# Side-chain replacements in a minibinder against phosphoheptose isomerase

The target is phosphoheptose isomerase from unclassified Elusimicrobiota.

Target sequence: MKQRIEKIIKDSIETKQTILKEYVPVIEKISQLLIEAYKNKKKIVVFGNGGSAADAQHLAAELVVRFEKDRRSLDCLALSTNTSTITAIGNDYGFEQVFSKQIESAVNEGDVVIGISTSGNSKNVILAMEQARKQKAVTVAWTGKTGGKLKDAVDLCIGIPSENTARIQEGHVLLIHIISKLIEEELFK

Starting binder sequence: SSLSFTYQVLILIYMLLSNPNLSAEEIIKKFVKRFSDTGDPNDPESKKIIKEAKKLYKEAKAEQ

Predicted complex (target, then binder):
Amino acid sequence: MKQRIEKIIKDSIETKQTILKEYVPVIEKISQLLIEAYKNKKKIVVFGNGGSAADAQHLAAELVVRFEKDRRSLDCLALSTNTSTITAIGNDYGFEQVFSKQIESAVNEGDVVIGISTSGNSKNVILAMEQARKQKAVTVAWTGKTGGKLKDAVDLCIGIPSENTARIQEGHVLLIHIISKLIEEELFK
Amino acid sequence: SSLSFTYQVLILIYMLLSNPNLSAEEIIKKFVKRFSDTGDPNDPESKKIIKEAKKLYKEAKAEQ
Repeated sequence: MKQRIEKIIKDSIETKQTILKEYVPVIEKISQLLIEAYKNKKKIVVFGNGGSAADAQHLAAELVVRFEKDRRSLDCLALSTNTSTITAIGNDYGFEQVFSKQIESAVNEGDVVIGISTSGNSKNVILAMEQARKQKAVTVAWTGKTGGKLKDAVDLCIGIPSENTARIQEGHVLLIHIISKLIEEELFK
Repeated sequence: SSLSFTYQVLILIYMLLSNPNLSAEEIIKKFVKRFSDTGDPNDPESKKIIKEAKKLYKEAKAEQ
């Protein structure tokens, strides 16, 4: 058991070392995009499944409430929070439409839509990106190493350099905190 | 368009950088169709955005 724990921790460290070596430019790009979106009075809409639904809510909390500064709320909507909406869509339209149906009313031109899928192949995320594109949003995917189908379906894709879901989600949490800090510092100097 | 010049330039730069399998012309057509009032890359506003984005795109590529 001890060697298995050590390997998991080591794999997490190695993933972040690769992020440091190779992913700083793309993290800067997403951060700059989100900062400019807020300067244009646009919002972030964010969603994913399972652990990625929690990540979506985590990002929204950091921006709506605060990260490290006392400042006004930033408009960020996670689509995983209204259980009445989620269950009604699942019952009436099917679960593959759980995010795309909400996007119909929530997303305006120039809003940034962040879809989180560790595989890059979650159908409800892909359908949501297609809907967001029709509504003239900027589409961003947070994925794993391969990017799956999403990498070719979005304007910007950040693929955490791992094929292991847990290591990918650790990288997504790192993005949440980096991005929240940079946005807060740049908008509230 | 309701989007600022700076925001539109930034969007186009990231579309160019993130889609290596498409030509710049194809990406510009997609951008203009989605975000321009006219859908025409030759209108004066779009020309200014495209010119600035191409300039900054070259600079971003040179840093890599």

All structures and outcomes reported here are computed predictions, and none is an experimental measurement.

## Round 1

Due to replacing V to A at position 9, M to F at position 15 and I to V at position 27, the predicted interaction is undermined. Of these binder residues, only M15 has a steady contact, against target D155. The variant cannot be placed reliably and no single replacement can be blamed. The starting design remains the incumbent.

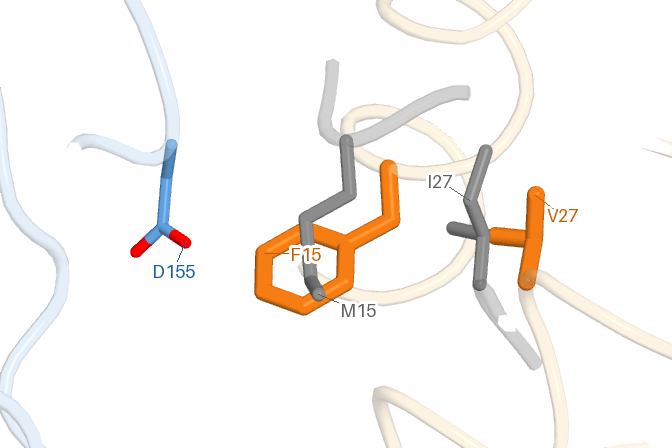
M to F at position 15 and I to V at position 27, with old side chains in gray, new ones in orange and target D155 in blue. Throughout, dashed lines are the polar contacts of just the one model drawn; the text follows the consensus of the predictions, so the two can differ.

## Round 2

According to the prediction, the variant with L to F at position 10, I to K at position 11 and Y to H at position 14 binds far worse than the incumbent. The original residues lie against target K29, L33, E36 and V138, and no dependable binding mode remains. A charge facing nonpolar V138 is one plausible cause.

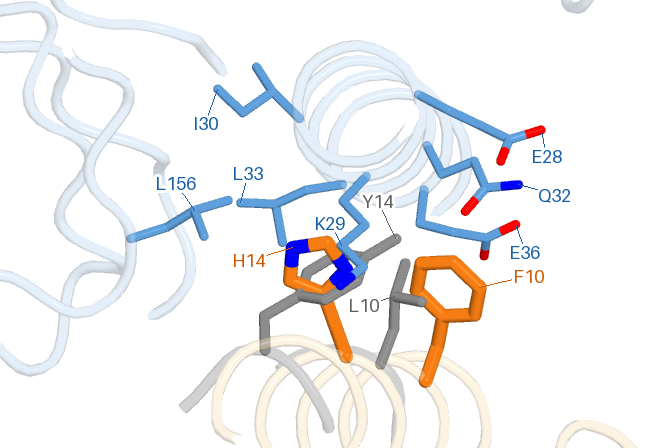
Y to H at position 14 and L to F at position 10, with target K29, Q32, L33 and E36.

## Round 3

On this prediction, S to D at position 1, L to I at position 17 and R to N at position 34 would make binding weaker. Binder L17 rests on target K29, and binder R34 forms a salt bridge with target D155. Neutral asparagine cannot keep that bridge, which may contribute, but the variant's placement is uncertain.

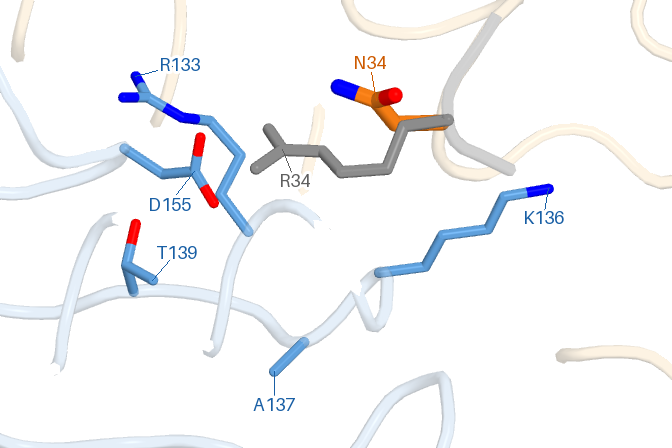
R to N at position 34, with target R133, K136 and D155.

## Round 4

Due to S to T at position 2, Y to F at position 14 and F to Y at position 35, the modelled interaction is greatly reinforced. This variant becomes the incumbent.

Binder T2 hydrogen-bonds to target E109, which serine only grazed. Binder F14 gives up tyrosine's hydrogen bonds to target Q32 and the K29 backbone, but extends its packing from K29 and L33 to V138 and L156, a largely nonpolar patch suited to a plain ring. Binder Y35 moves from target A137 and V138 to E109 and K136, and hydrogen-bonds to the K136 backbone. Nearby, binder R34 gains a bond to the backbone of target A137. This round alone cannot apportion the credit.

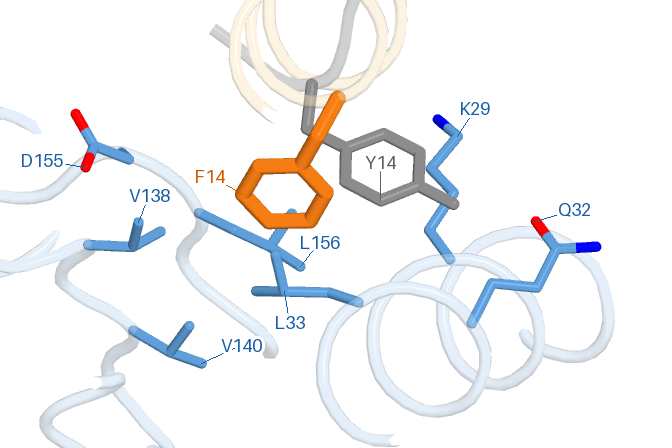
Y to F at position 14, with target K29, L33, V138 and L156.

## Round 5

According to the prediction, the variant with L to P at position 17 binds far worse than the incumbent. Binder L17 contacts target K29 through packing and a backbone hydrogen bond. Proline probably distorts the end of the first helix, and no trustworthy pose emerges.

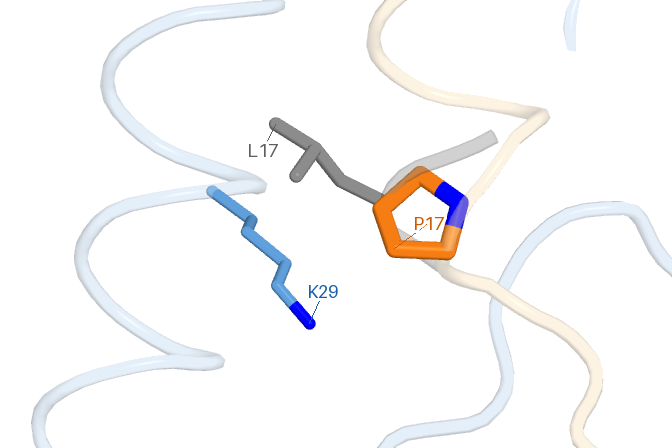
L to P at position 17, with the variant laid onto the earlier design's pose beside target K29.

## Round 6

On this prediction, L to Y at position 3, N to E at position 19 and Y to F at position 35 would weaken binding. Binder residue 3 leaves target E109 and G110 for K136 and V138. Binder residues 19 and 35 lose their hydrogen bonds to the target backbone at D155 and K136, respectively. The binder shifts, and its new contacts apparently fail to compensate.

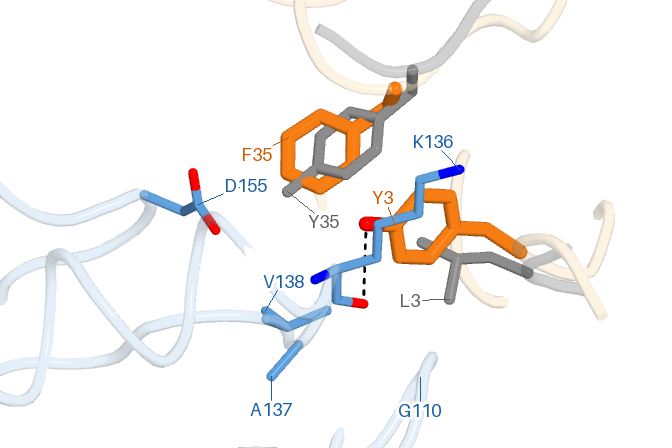
L to Y at position 3 and Y to F at position 35, with the old binder laid onto the new pose near target K136, V138 and D155.

## Round 7

Due to R to W at position 34, the predicted interaction is severely undermined. Binder R34 lies along target K136, bonds to the A137 backbone and pairs with D155. Bulky, uncharged tryptophan presumably cannot reproduce this arrangement, although the variant's own contacts are unresolved.

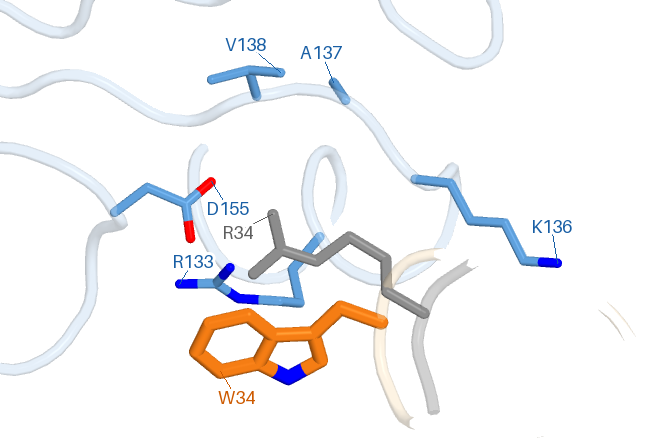
R to W at position 34, with target K136, A137 and D155.

## Round 8

According to the prediction, the variant with Y to E at position 7 binds worse than the incumbent. Binder Y7 spans target E36, A37, N40, K42 and G110, and hydrogen-bonds to the G110 backbone. In a shifted pose, glutamate touches target L33 and E36 and bonds to N40. The broad ring probably helps hold the binder in register.

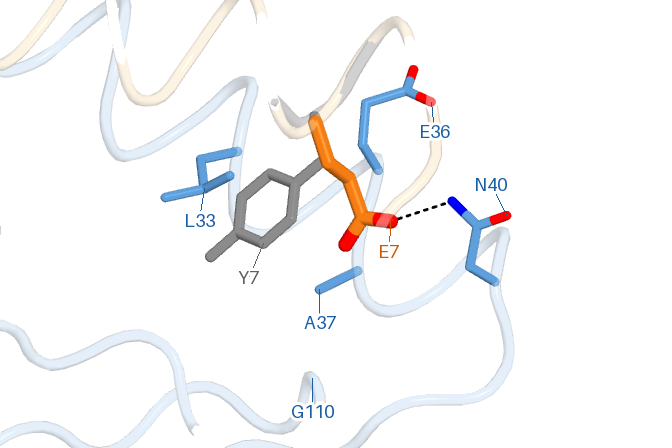
Y to E at position 7, with the old binder laid onto the new pose near target E36, N40 and G110.

## Round 9

On this prediction, L to Y at position 10 would make binding stronger, and the replacement is carried forward. Binder Y10 keeps leucine's contact with target E36, and adds packing against L33 and a hydrogen bond to its backbone. The longer, hydroxyl-tipped side chain seems to suit this stretch of target helix. Elsewhere, binder Y35 gains a bond to the backbone of target A137.

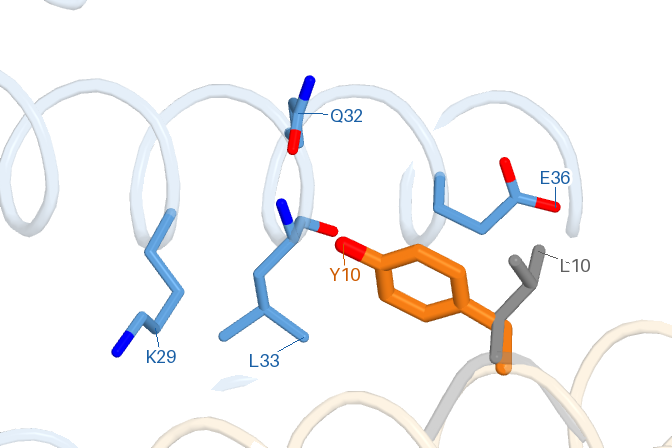
L to Y at position 10, with target L33 and E36.

## Round 10

Due to F to Y at position 14, the computed interaction is strongly undermined. The ring still meets target K29, L33 and L156, but loses V138 and gains no hydrogen bond. A hydroxyl is probably costly in this nonpolar patch. This isolated reversal suggests that binder F14 contributes to the gain in round 4.

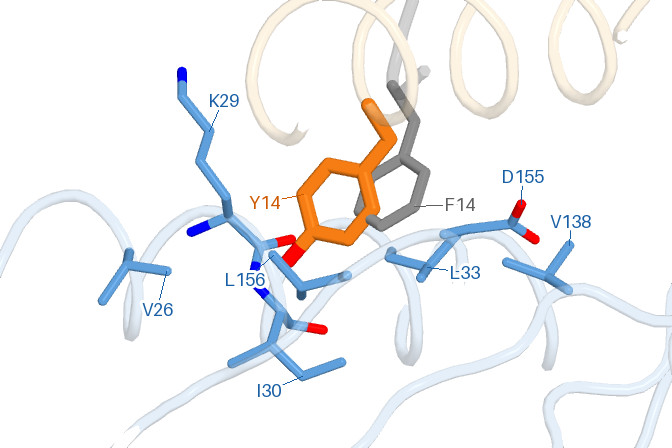
F to Y at position 14, with target K29, L33, V138 and L156.

## Round 11

According to the prediction, the variant with T to S at position 2, L to A at position 3 and F to Y at position 14 binds far worse than the incumbent. It has no reliable pose. Binder Y14 could suffice to explain this, so any cost of trimming the side chains that meet target E109 and G110 is unknown.

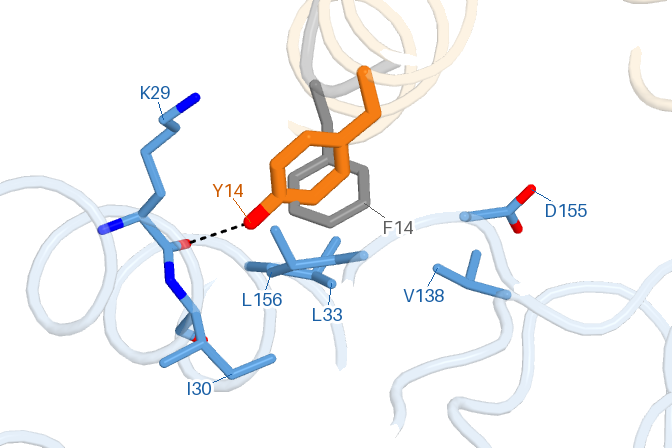
F to Y at position 14, with target L33, V138 and L156.

## Round 12

On this prediction, S to Y at position 4 would make binding weaker. Binder S4 hydrogen-bonds to target N40, whereas tyrosine finds no lasting partner. The binder moves, and its S1 and T2 lose their bonds to target E109, suggesting that a large ring disturbs the N-terminal loop.

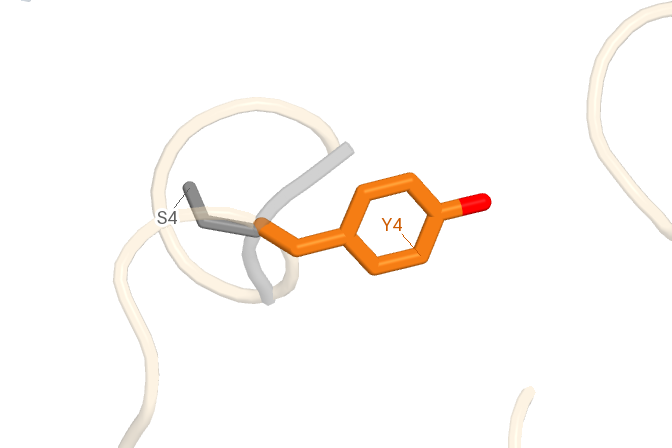
S to Y at position 4, with the old binder laid onto the new pose and no target residue close enough to draw.

## Round 13

Due to T to E at position 2, L to K at position 3 and F to I at position 14, the predicted interaction is sharply undermined. Glutamate may repel target E109, and isoleucine may cover the patch around target L33 less fully than a ring. With no credible pose and no replacement isolated, both explanations are tentative.

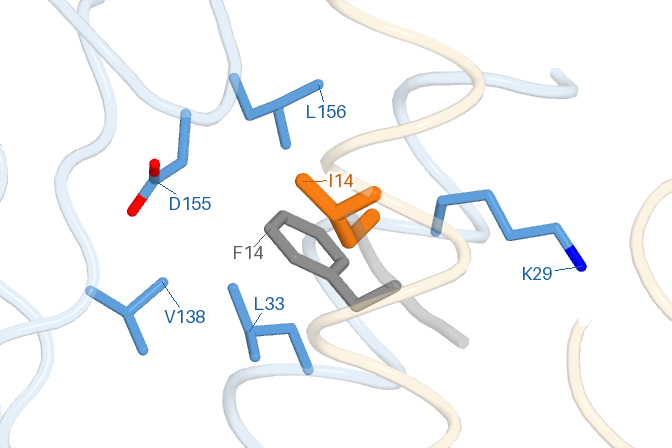
F to I at position 14, with target K29, L33, V138 and L156.

## Round 14

According to the prediction, the variant with S to Q at position 18 binds worse than the incumbent. Binder S18 only brushes the target, while glutamine settles against target L156. However, binder L17 and Y35 lose hydrogen bonds to target K29 and A137, respectively, so the extra length may unseat other residues.

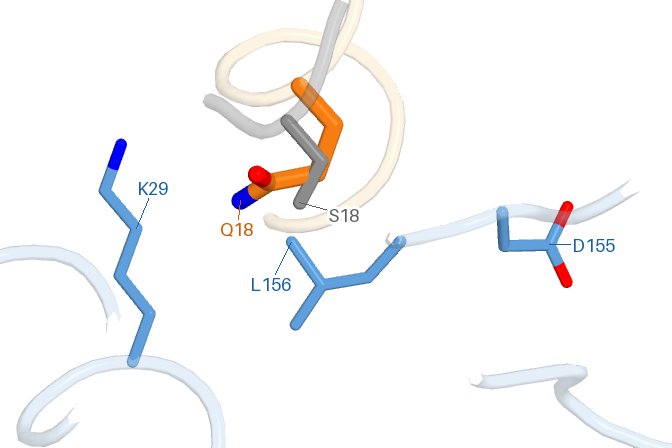
S to Q at position 18, with target K29, D155 and L156.

## Round 15

On this prediction, Y to E at position 10, F to Y at position 14 and Y to F at position 35 would make binding much weaker. Binder E10 loses target L33 and retains only like-charged E36, while binder F35 cannot bond to the target backbone as tyrosine did. Binder Y14 bonds to the backbone of target K29 and L33 but leaves V138 and L156. The new polar contacts apparently do not offset the combined losses.

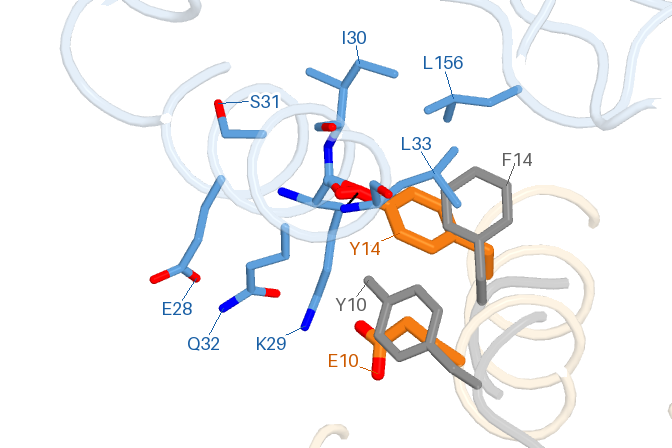
F to Y at position 14 and Y to E at position 10, with target K29, Q32, L33 and L156.

## Round 16

Due to R to E at position 34, the modelled interaction is heavily undermined. Glutamate still touches target K136 but loses the D155 salt bridge and the A137 hydrogen bond. Binder Y35 also loses its bonds to the target backbone. Repulsion from D155 plausibly unsettles both binder residues.

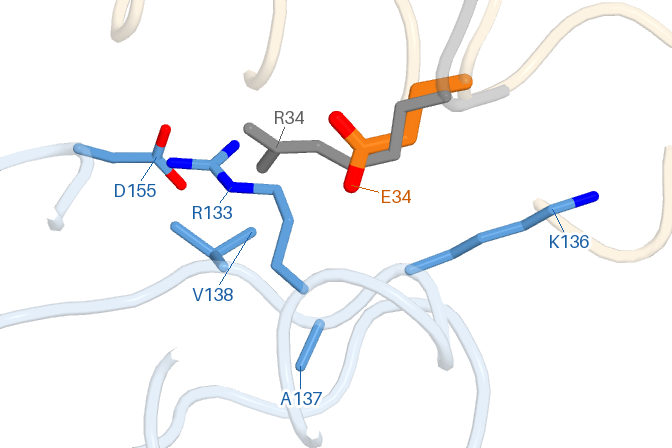
R to E at position 34, with target K136, A137 and D155.

## Round 17

According to the prediction, the variant with S to E at position 4 binds about as well as the incumbent, which is retained. The hydrogen bond to target N40 gives way to a glancing contact. That bond therefore seems dispensable, and the loss in round 12 more likely reflects the shifted pose.

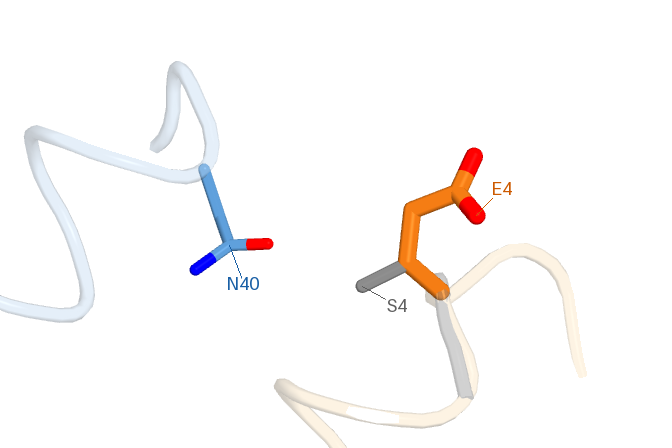
S to E at position 4, with target N40.

## Round 18

On this prediction, R to K at position 34 would make binding weaker. Lysine keeps the same kinds of contact with target K136, A137 and D155, so its own contacts do not explain the decline. Binder Y35 does lose its bond to target A137, hinting that arginine better supports its neighbour.

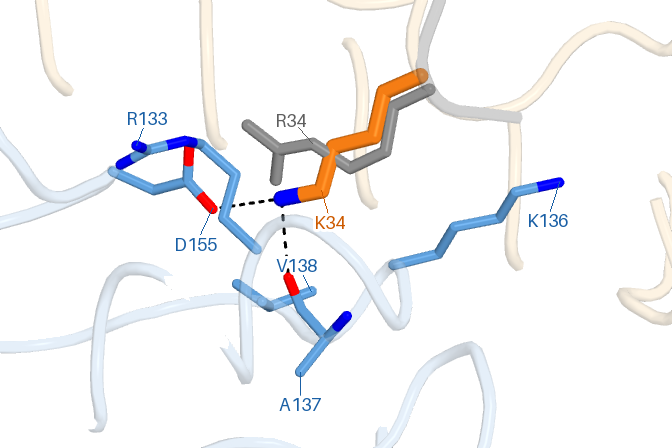
R to K at position 34, with target K136, A137 and D155.

## Resulting design and target preferences

The best design is that of round 9, predicted to bind far better than the start. It carries S to T at position 2, L to Y at position 10, Y to F at position 14 and F to Y at position 35.

Final binder sequence: STLSFTYQVYILIFMLLSNPNLSAEEIIKKFVKRYSDTGDPNDPESKKIIKEAKKLYKEAKAEQ

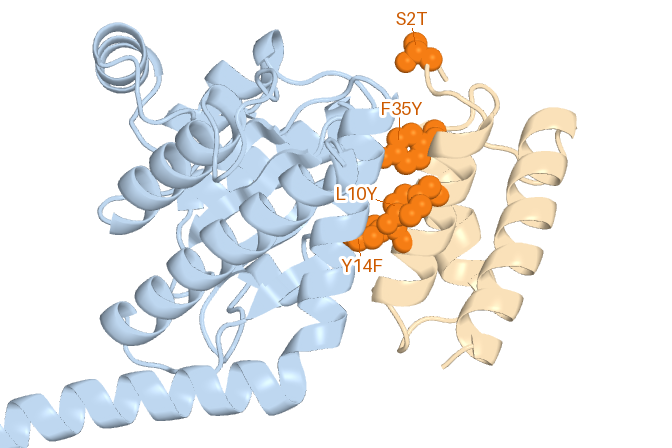
The whole final complex, with the target in pale blue, the binder in pale orange and side chains that differ from the start as orange spheres.

The predictions favor an aromatic face on the binder's first helix. Tyrosine suits positions 7 and 10, where it both packs and reaches the target backbone at G110 and L33, respectively. Phenylalanine suits position 14, facing the nonpolar patch of target L33, V138 and L156. On the second helix, they favor arginine at position 34, even over lysine, to pair with target D155. Binder Y35 bonding to the target backbone at K136 and A137, and binder T2 bonding to target E109, also belong to the favored design, though neither is tested alone.

Position 4 tolerates glutamate. The predictions argue against tyrosine at positions 4 or 14, glutamate at positions 7 or 34, tryptophan at position 34, proline at position 17 and glutamine in place of the small serine at position 18.